Substitutions in a minibinder against a bacterial gamma carbonic anhydrase family protein

The binder covers one face of a helix near the C-terminus of this bacterial gamma carbonic anhydrase family protein, along with neighboring loops. The surface mixes alanines, tyrosines and histidines with charged residues toward either end of the helix. All structures and binding outcomes here are computed, and none is measured.

Target sequence: MPQIEPRIHPSVFVAEGAVIRGDVEIGAESSIWFGVVIRGDVDVVRIGERTNVQDGVIIHVSKGFPVHIGNNVTIGHGAVVHGATVEDGALIAIRATVLDGAHIGAGAMVGAGALVPPGMHVPPGTLALGVPARIVGPLDDAKKAYLKHAAEAYIRHAREYREGKW

Starting binder, 85 residues: GPSELREQRRAELEEFARDVFKIMLKKLAKELNLTRDEQRELASEFREKMESGEFTESGDFMLGFMALEAFVNTFRRRMERRQGQ

The predicted pose of the binder on its target:
């Protein structure tokens, strides 16, 4: 039954070495970087617009735990998003892990190397750090600026790659 | 060519680092009531590290931001020790 093909908007950059299989949708101006694995086999994966999924990220699902990633989200190098929801404008930092049923609120940040356990809710605009992750407070202006810069920069970087400049 | 793109990427990261540093300096100066000399000390150290490539050498915004945070946090701890010794 693996007849379902990913539906990837034509403007999306998909890097060499990325593997995307199953019931996966990816919206306009998003980018999927080198060595990424996305599998929507036992449930669905939905990725919005202008979202960057950086090198080596793994996105997978469990039955009953789809992945919903919104618009303008940054998923940092080597992160794992498994069966979780990541709302618009959030950032999942390098090597962070977000597990089944977790919910990352709009504009929230999961810090580098953090582990968000199953079912944990990270409120909008807050920072979660550690293993297991804890909410440490609202994002300050520096982190908000970083989230915005990262998301915007990856749209430009993806265009460079699509145009063969690298 | 590739050298031009590398220069553009470095410039993007430098602009990013400067923008974010201004925000961090303003916040820290207010939180710790930094003197004008202390603010100049932080700014001078930032410029030295920018010149050495500390915030840009990775070529990555996330790692650059982490380096900048570490730098500012080190300065904060130093100021707190001076004030709370």
């Amino acid at each position: 039954m693996p007849q379902i093909e990913p539906r990837i908007h034509p403007s999306v950059f998909v890097a060499e070495g990325a593997v995307i299989r199953g019931d996966v949708e990816i919206g306009a101006e998003s980018s999927i970087w080198f060595g990424v694995v996305i599998r929507g086999d036992v449930d669905v994966v939905r990725i919005g617009e202008r979202t960057n999924v950086q090198d080596g990220v793994i996105i997978h699902v469990s039955k009953g735990f789809p992945v919903h990633i919104g618009n303008n989200v940054t998923i940092g190098h080597g992160a794992v998003v498994h069966g979780a929801t990541v709302e618009d404008g959030a950032l999942i930092a390098i090597r962070a892990t977000v597990l089944d049923g977790a919910h990352i609120g709009a504009g929230a940040m999961v810090g580098a190397g953090a582990l968000v356990p199953p079912g944990m809710h990270v409120p909008p605009g807050t920072l979660a750090l550690g293993v297991p992750a804890r909410i440490v407070g609202p994002l300050d202006d520096a982190k908000k600026a970083y989230l915005k810069h990262a998301a915007e920069a990856y749209i430009r970087h993806a265009r460079e790659y699509r145009e063969g400049k690298w | 060519g590739p050298s031009e793109l590398r220069e553009q990427r470095r410039a993007e990261l430098e602009e990013f680092a400067r923008d974010v540093f201004k925000i961090m300096l303003k916040k820290l100066a207010k939180e710790l009531n930094l003197t004008r000399d202390e603010q100049r000390e932080l700014a001078s150290e930032f410029r030295e590290k920018m010149e050495s490539g500390e915030f840009t050498e990775s070529g990555d915004f996330m790692l650059g931001f982490m380096a900048l945070e570490a730098f500012v946090n080190t300065f904060r701890r130093r100021m707190e020790r001076r004030q709370g010794q």

Each mutant is made from the best design so far, the incumbent, and compared with it. Substitutions are always in the binder and carry forward only where stated.

R9→K scores below the starting design. Like arginine, this helix 1 lysine hydrogen-bonds to target H157 and forms a salt bridge with target E160, but binder E12 loses its own hydrogen bond to H157. Arginine's broader charged group may organize this polar cluster better.

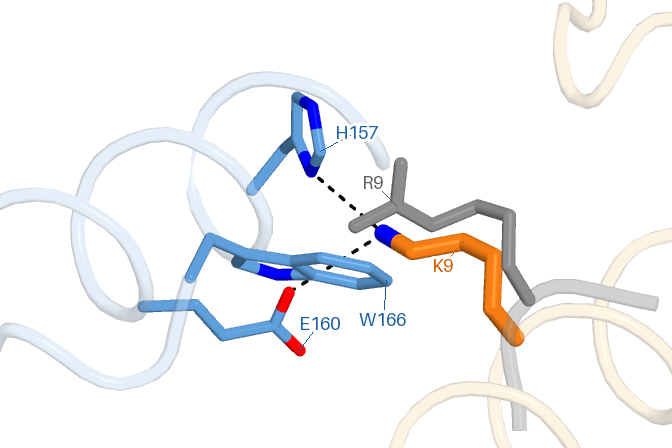
R9→K beside target H157, E160 and W166, with the old side chain gray, the new one orange and target residues blue. Each close-up shows one of several predicted models, with close polar atoms joined by dashes; the description keeps to bonds found in a majority of the models.

L5→E is less likely to bind, by the model. Both side chains lie against target K165 and W166 from the start of helix 1. Glutamate gains no salt bridge with the lysine, and is probably a poorer partner than leucine for the tryptophan ring.

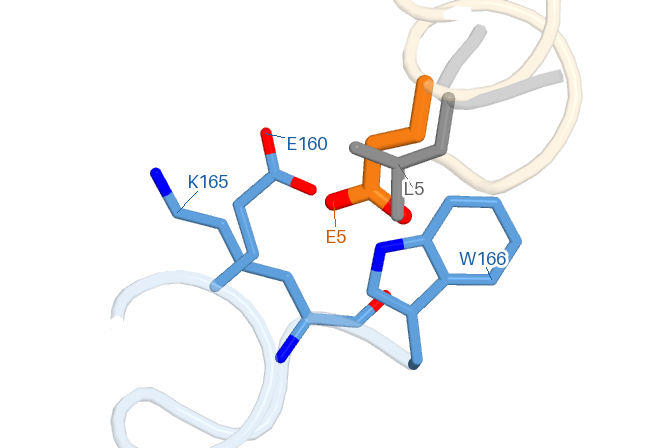
L5→E with target E160, K165 and W166.

F16→M scores above the incumbent and replaces it. Midway along helix 1, phenylalanine touches target Y146 and H149, while methionine keeps only H149. Binder E15 now reaches H149, and binder V20 meets target A142 and A145, suggesting that the slimmer, flexible side chain lets its neighbors settle closer.

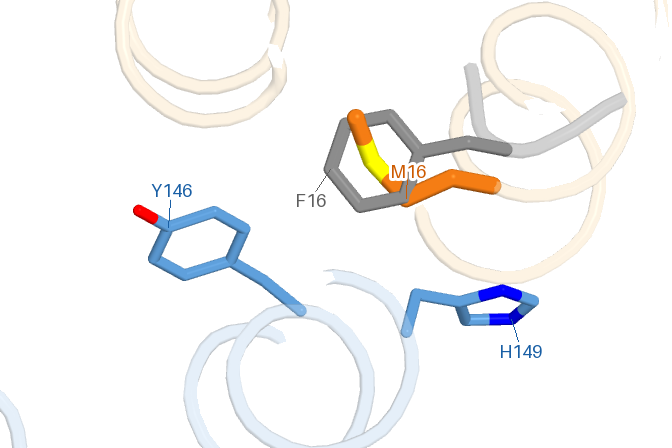
F16→M with target Y146 and H149.

I23→L + F61→I is more likely to bind, by the model, and both substitutions carry forward. Leucine retains the contacts with target D141 and A142. In helix 3, isoleucine keeps target H149 and A150 but gives up the ring's reach to A153 and H157. Binder D19, K27 and M62 gain packing against target H149, D140 and T74 respectively, though M62 leaves target Y146 and binder F65 leaves target K143. The helices may seat better overall, but neither substitution can be credited alone.

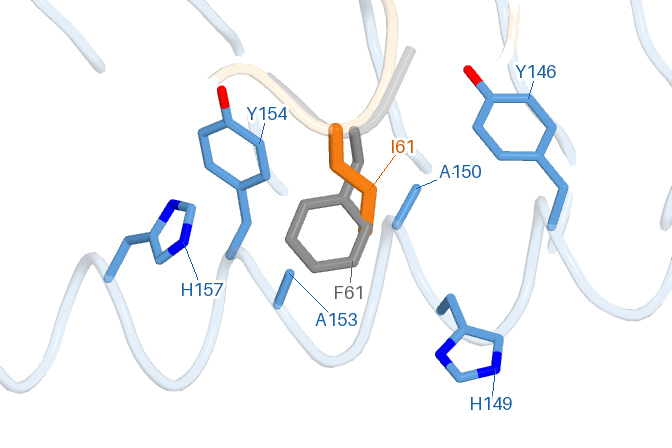
F61→I with target H149, A150, A153 and H157.

L23→V + F65→N falls far below the incumbent. Valine still touches target D141 and A142, and asparagine in helix 3 still touches target Y146, but binder K27 and M62 lose their new packing. Smaller side chains, one of them polar, plausibly cover this patch less well.

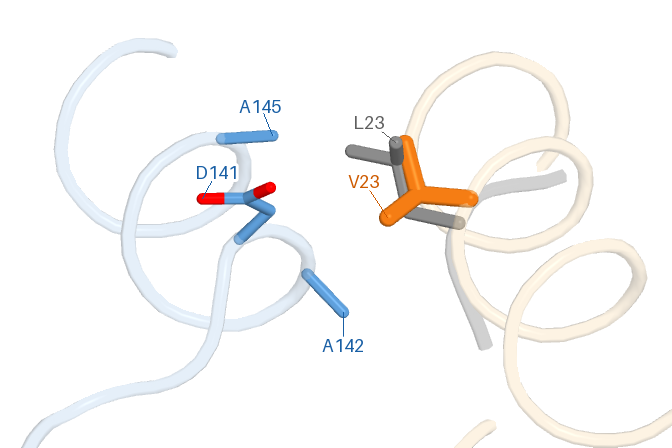
L23→V with target D141, A142 and A145.

With M66→K, the model's assessment is essentially unchanged. This helix 3 methionine only grazes target I94 in the incumbent, and lysine finds no lasting partner. A peripheral location would explain the tolerance for charge.

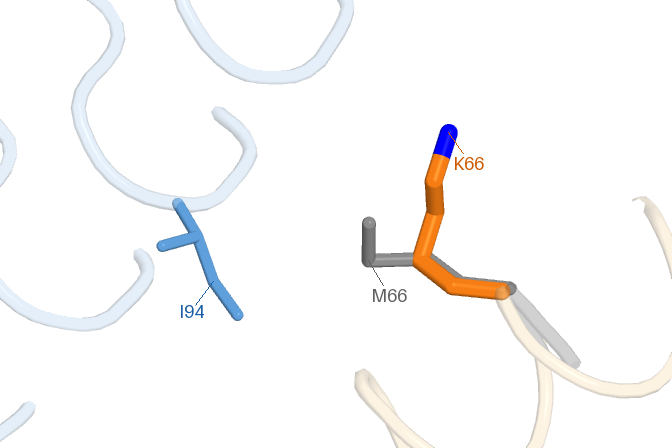
M66→K with target I94.

R9→Q + V20→T is far less likely to bind, by the model. Neutral glutamine loses the bonds to target H157 and E160 and only brushes W166. Threonine keeps target A145 and Y146 but loses A142, bringing a hydroxyl into a largely nonpolar spot. Either change could be costly.

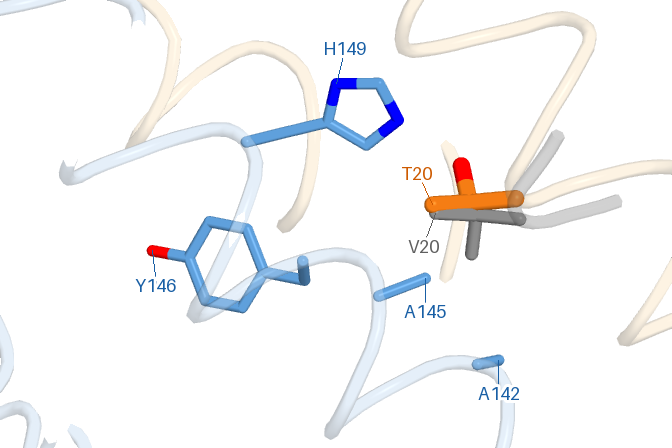
V20→T with target A142, A145 and Y146.

L63→I + E69→L scores about level with the incumbent. Isoleucine rests on target I94 as leucine does, while the new leucine at 69 gives up a salt bridge with target K143. That ion pair appears dispensable, at least in this combination.

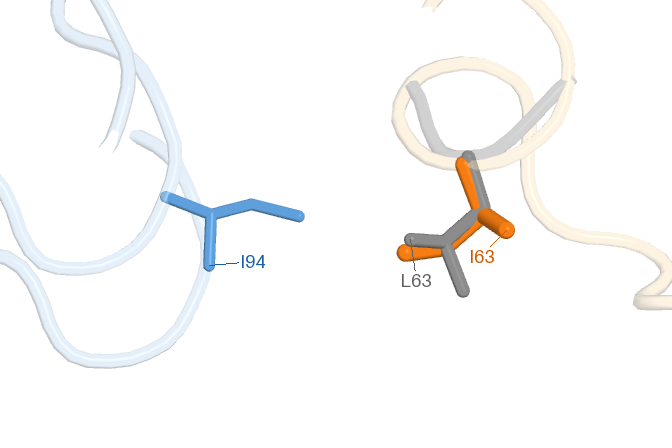
L63→I with target I94.

The model puts L23→Y + M62→V below the incumbent. Tyrosine adds target A145 to the existing contacts. Methionine reaches across target T74, G76, L91, A93 and I94, whereas the short valine only skims Q54 and Y146, and binder L63 also loses I94. Withdrawal from these loops is a plausible cause, although tyrosine's bulk may contribute.

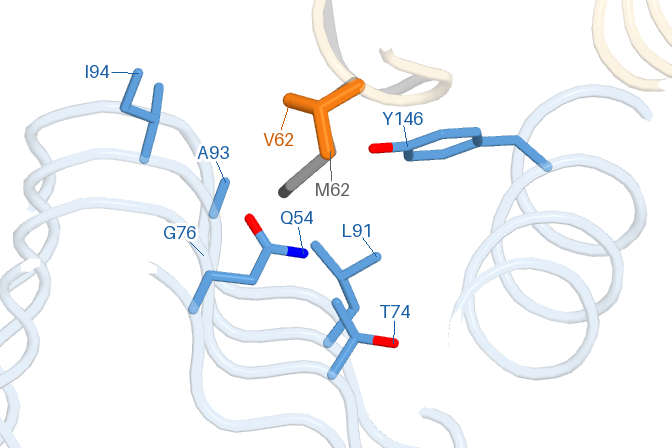
M62→V with target T74, G76, L91, A93 and I94.

E12→H + F65→R scores far below the incumbent. Histidine hydrogen-bonds to target R156 but forfeits glutamate's salt bridge with it and the hydrogen bond to H157. Arginine still contacts target Y146 and bonds to the backbone of A142, yet brings positive charge close to K143. Both changes look electrostatically unfavorable, and their effects are not separated.

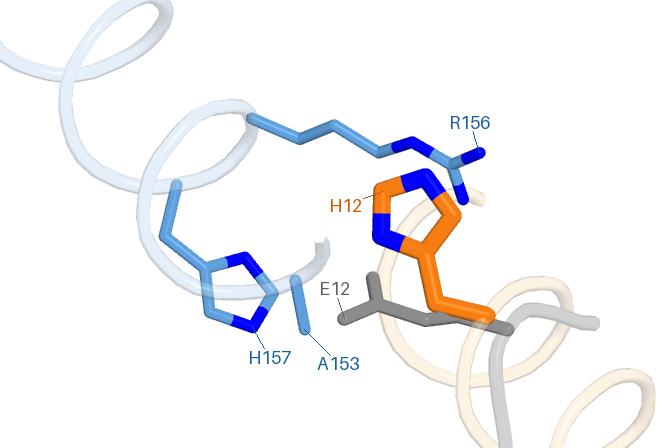
E12→H with target A153, R156 and H157.

I61→V is about as likely to bind as the incumbent, by the model. Valine keeps target A150 and trades H149 for Y154, while binder M62 loses target G76. A compact, branched hydrophobic residue seems sufficient here.

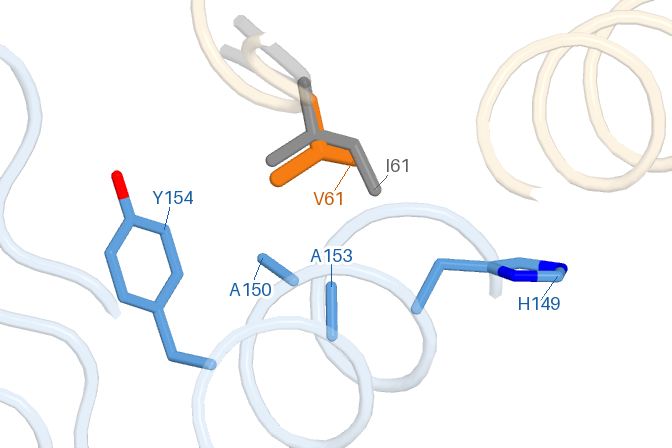
I61→V with target H149, A150 and Y154.

For R9→V + I61→K, the score drops far below the incumbent's. Valine touches target H157 and W166 but can form neither arginine's hydrogen bond nor its salt bridge with E160. Lysine shifts from target A150 to A153, still touching H149, with no acidic partner for its charge. Both may hurt.

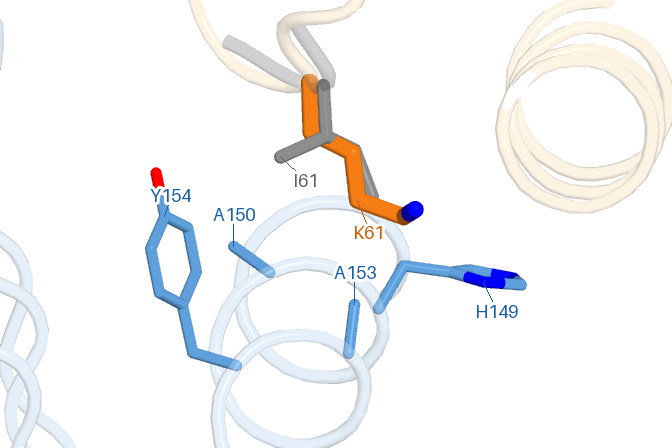
I61→K with target H149, A150 and A153.

D60→Q + I61→W is much less likely to bind, by the model. In the binder loop before helix 3, glutamine preserves aspartate's hydrogen bond to target H77, though without the charge. Tryptophan leaves target A150 and extends to A153 and H157, and binder M62 loses target T74. The large ring may disturb the seating of helix 3, but its effect is not isolated.

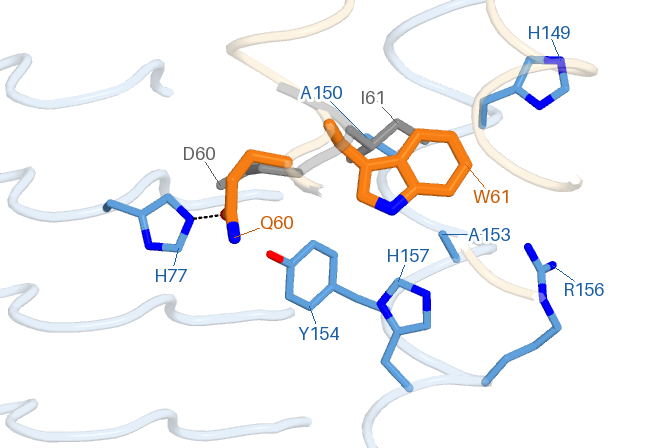
D60→Q + I61→W with target H77, H149, A153 and H157.

K27→G + M62→E leaves the score roughly where it is. Glycine abandons the salt bridge with target D140. Glutamate loses target T74, G76 and L91 but retains A93 and I94, touches Y146 and hydrogen-bonds to the I94 backbone. That bond may compensate for lost packing, so reaching the loops may matter more than being hydrophobic.

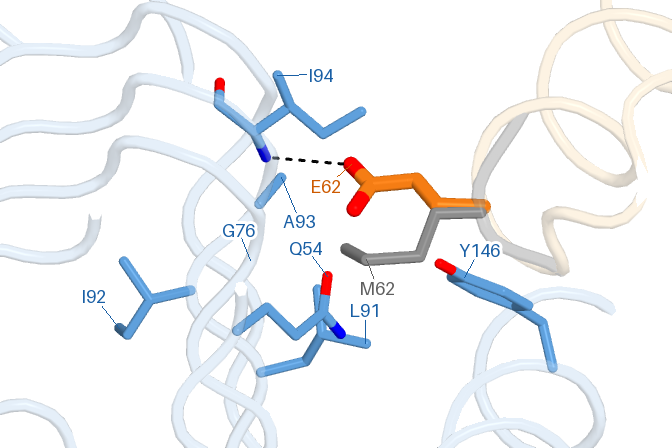
M62→E with target A93, I94 and Y146.

V20→Q scores below the incumbent. Glutamine leaves valine's seat on target A142, A145 and Y146 to hydrogen-bond with H149, while binder E12 loses its bond to target H157. Despite another new hydrogen bond, from binder D60 to target Y154, polar contacts seem a poor exchange for valine's fit.

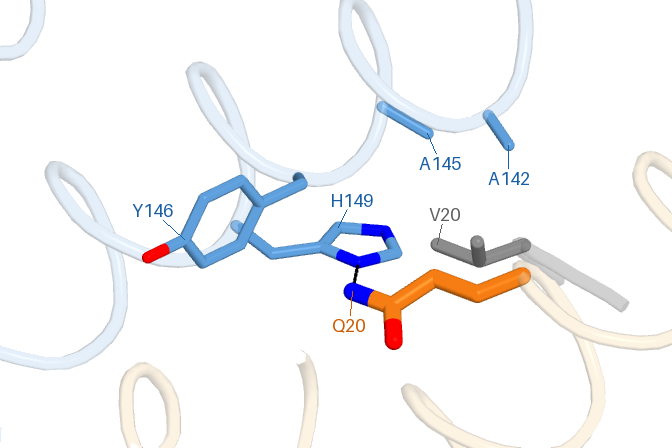
V20→Q with target A142, A145, Y146 and H149.

E15→Q makes no clear difference to predicted binding. Glutamine sits more loosely against target H149 than glutamate does, and binder D19 stops packing there too. Neither this charge nor those contacts appear essential.

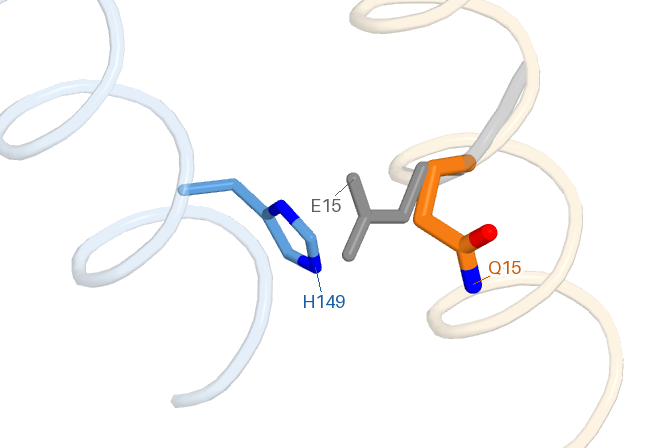
E15→Q with target H149.

The best design overall carries F16→M + I23→L + F61→I. It scores far above the start, and its modelled interface is confident.

Final sequence: GPSELREQRRAELEEMARDVFKLMLKKLAKELNLTRDEQRELASEFREKMESGEFTESGDIMLGFMALEAFVNTFRRRMERRQGQ

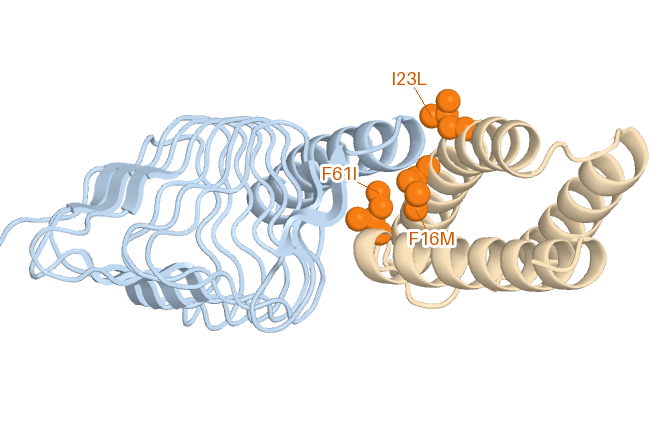
The final complex, with the target pale blue, the binder pale orange and side chains that differ from the start as orange spheres.

The predictions favor a binder that pairs a charged anchor with modestly sized nonpolar side chains. At the far end of the target helix, they favor binder R9 facing target H157 and E160, binder E12 facing R156 and H157, and binder L5 against W166. Along that helix, they favor methionine over phenylalanine at binder position 16, valine at 20, leucine at 23, and isoleucine or valine at 61. Binder F65 on target Y146 and binder D60 on target H77 are worth keeping, though their support, like that for E12 and L23, comes from paired substitutions. Position 62 appears to need enough length to reach target A93 and I94, as methionine or glutamate does.

Binder positions 15, 27, 63, 66 and 69 tolerate the changes tried. The predictions argue against replacing R9, even with lysine, and against glutamate at 5 or a polar residue at 20. More tentatively, they disfavor tryptophan or lysine at 61 and asparagine or arginine at 65.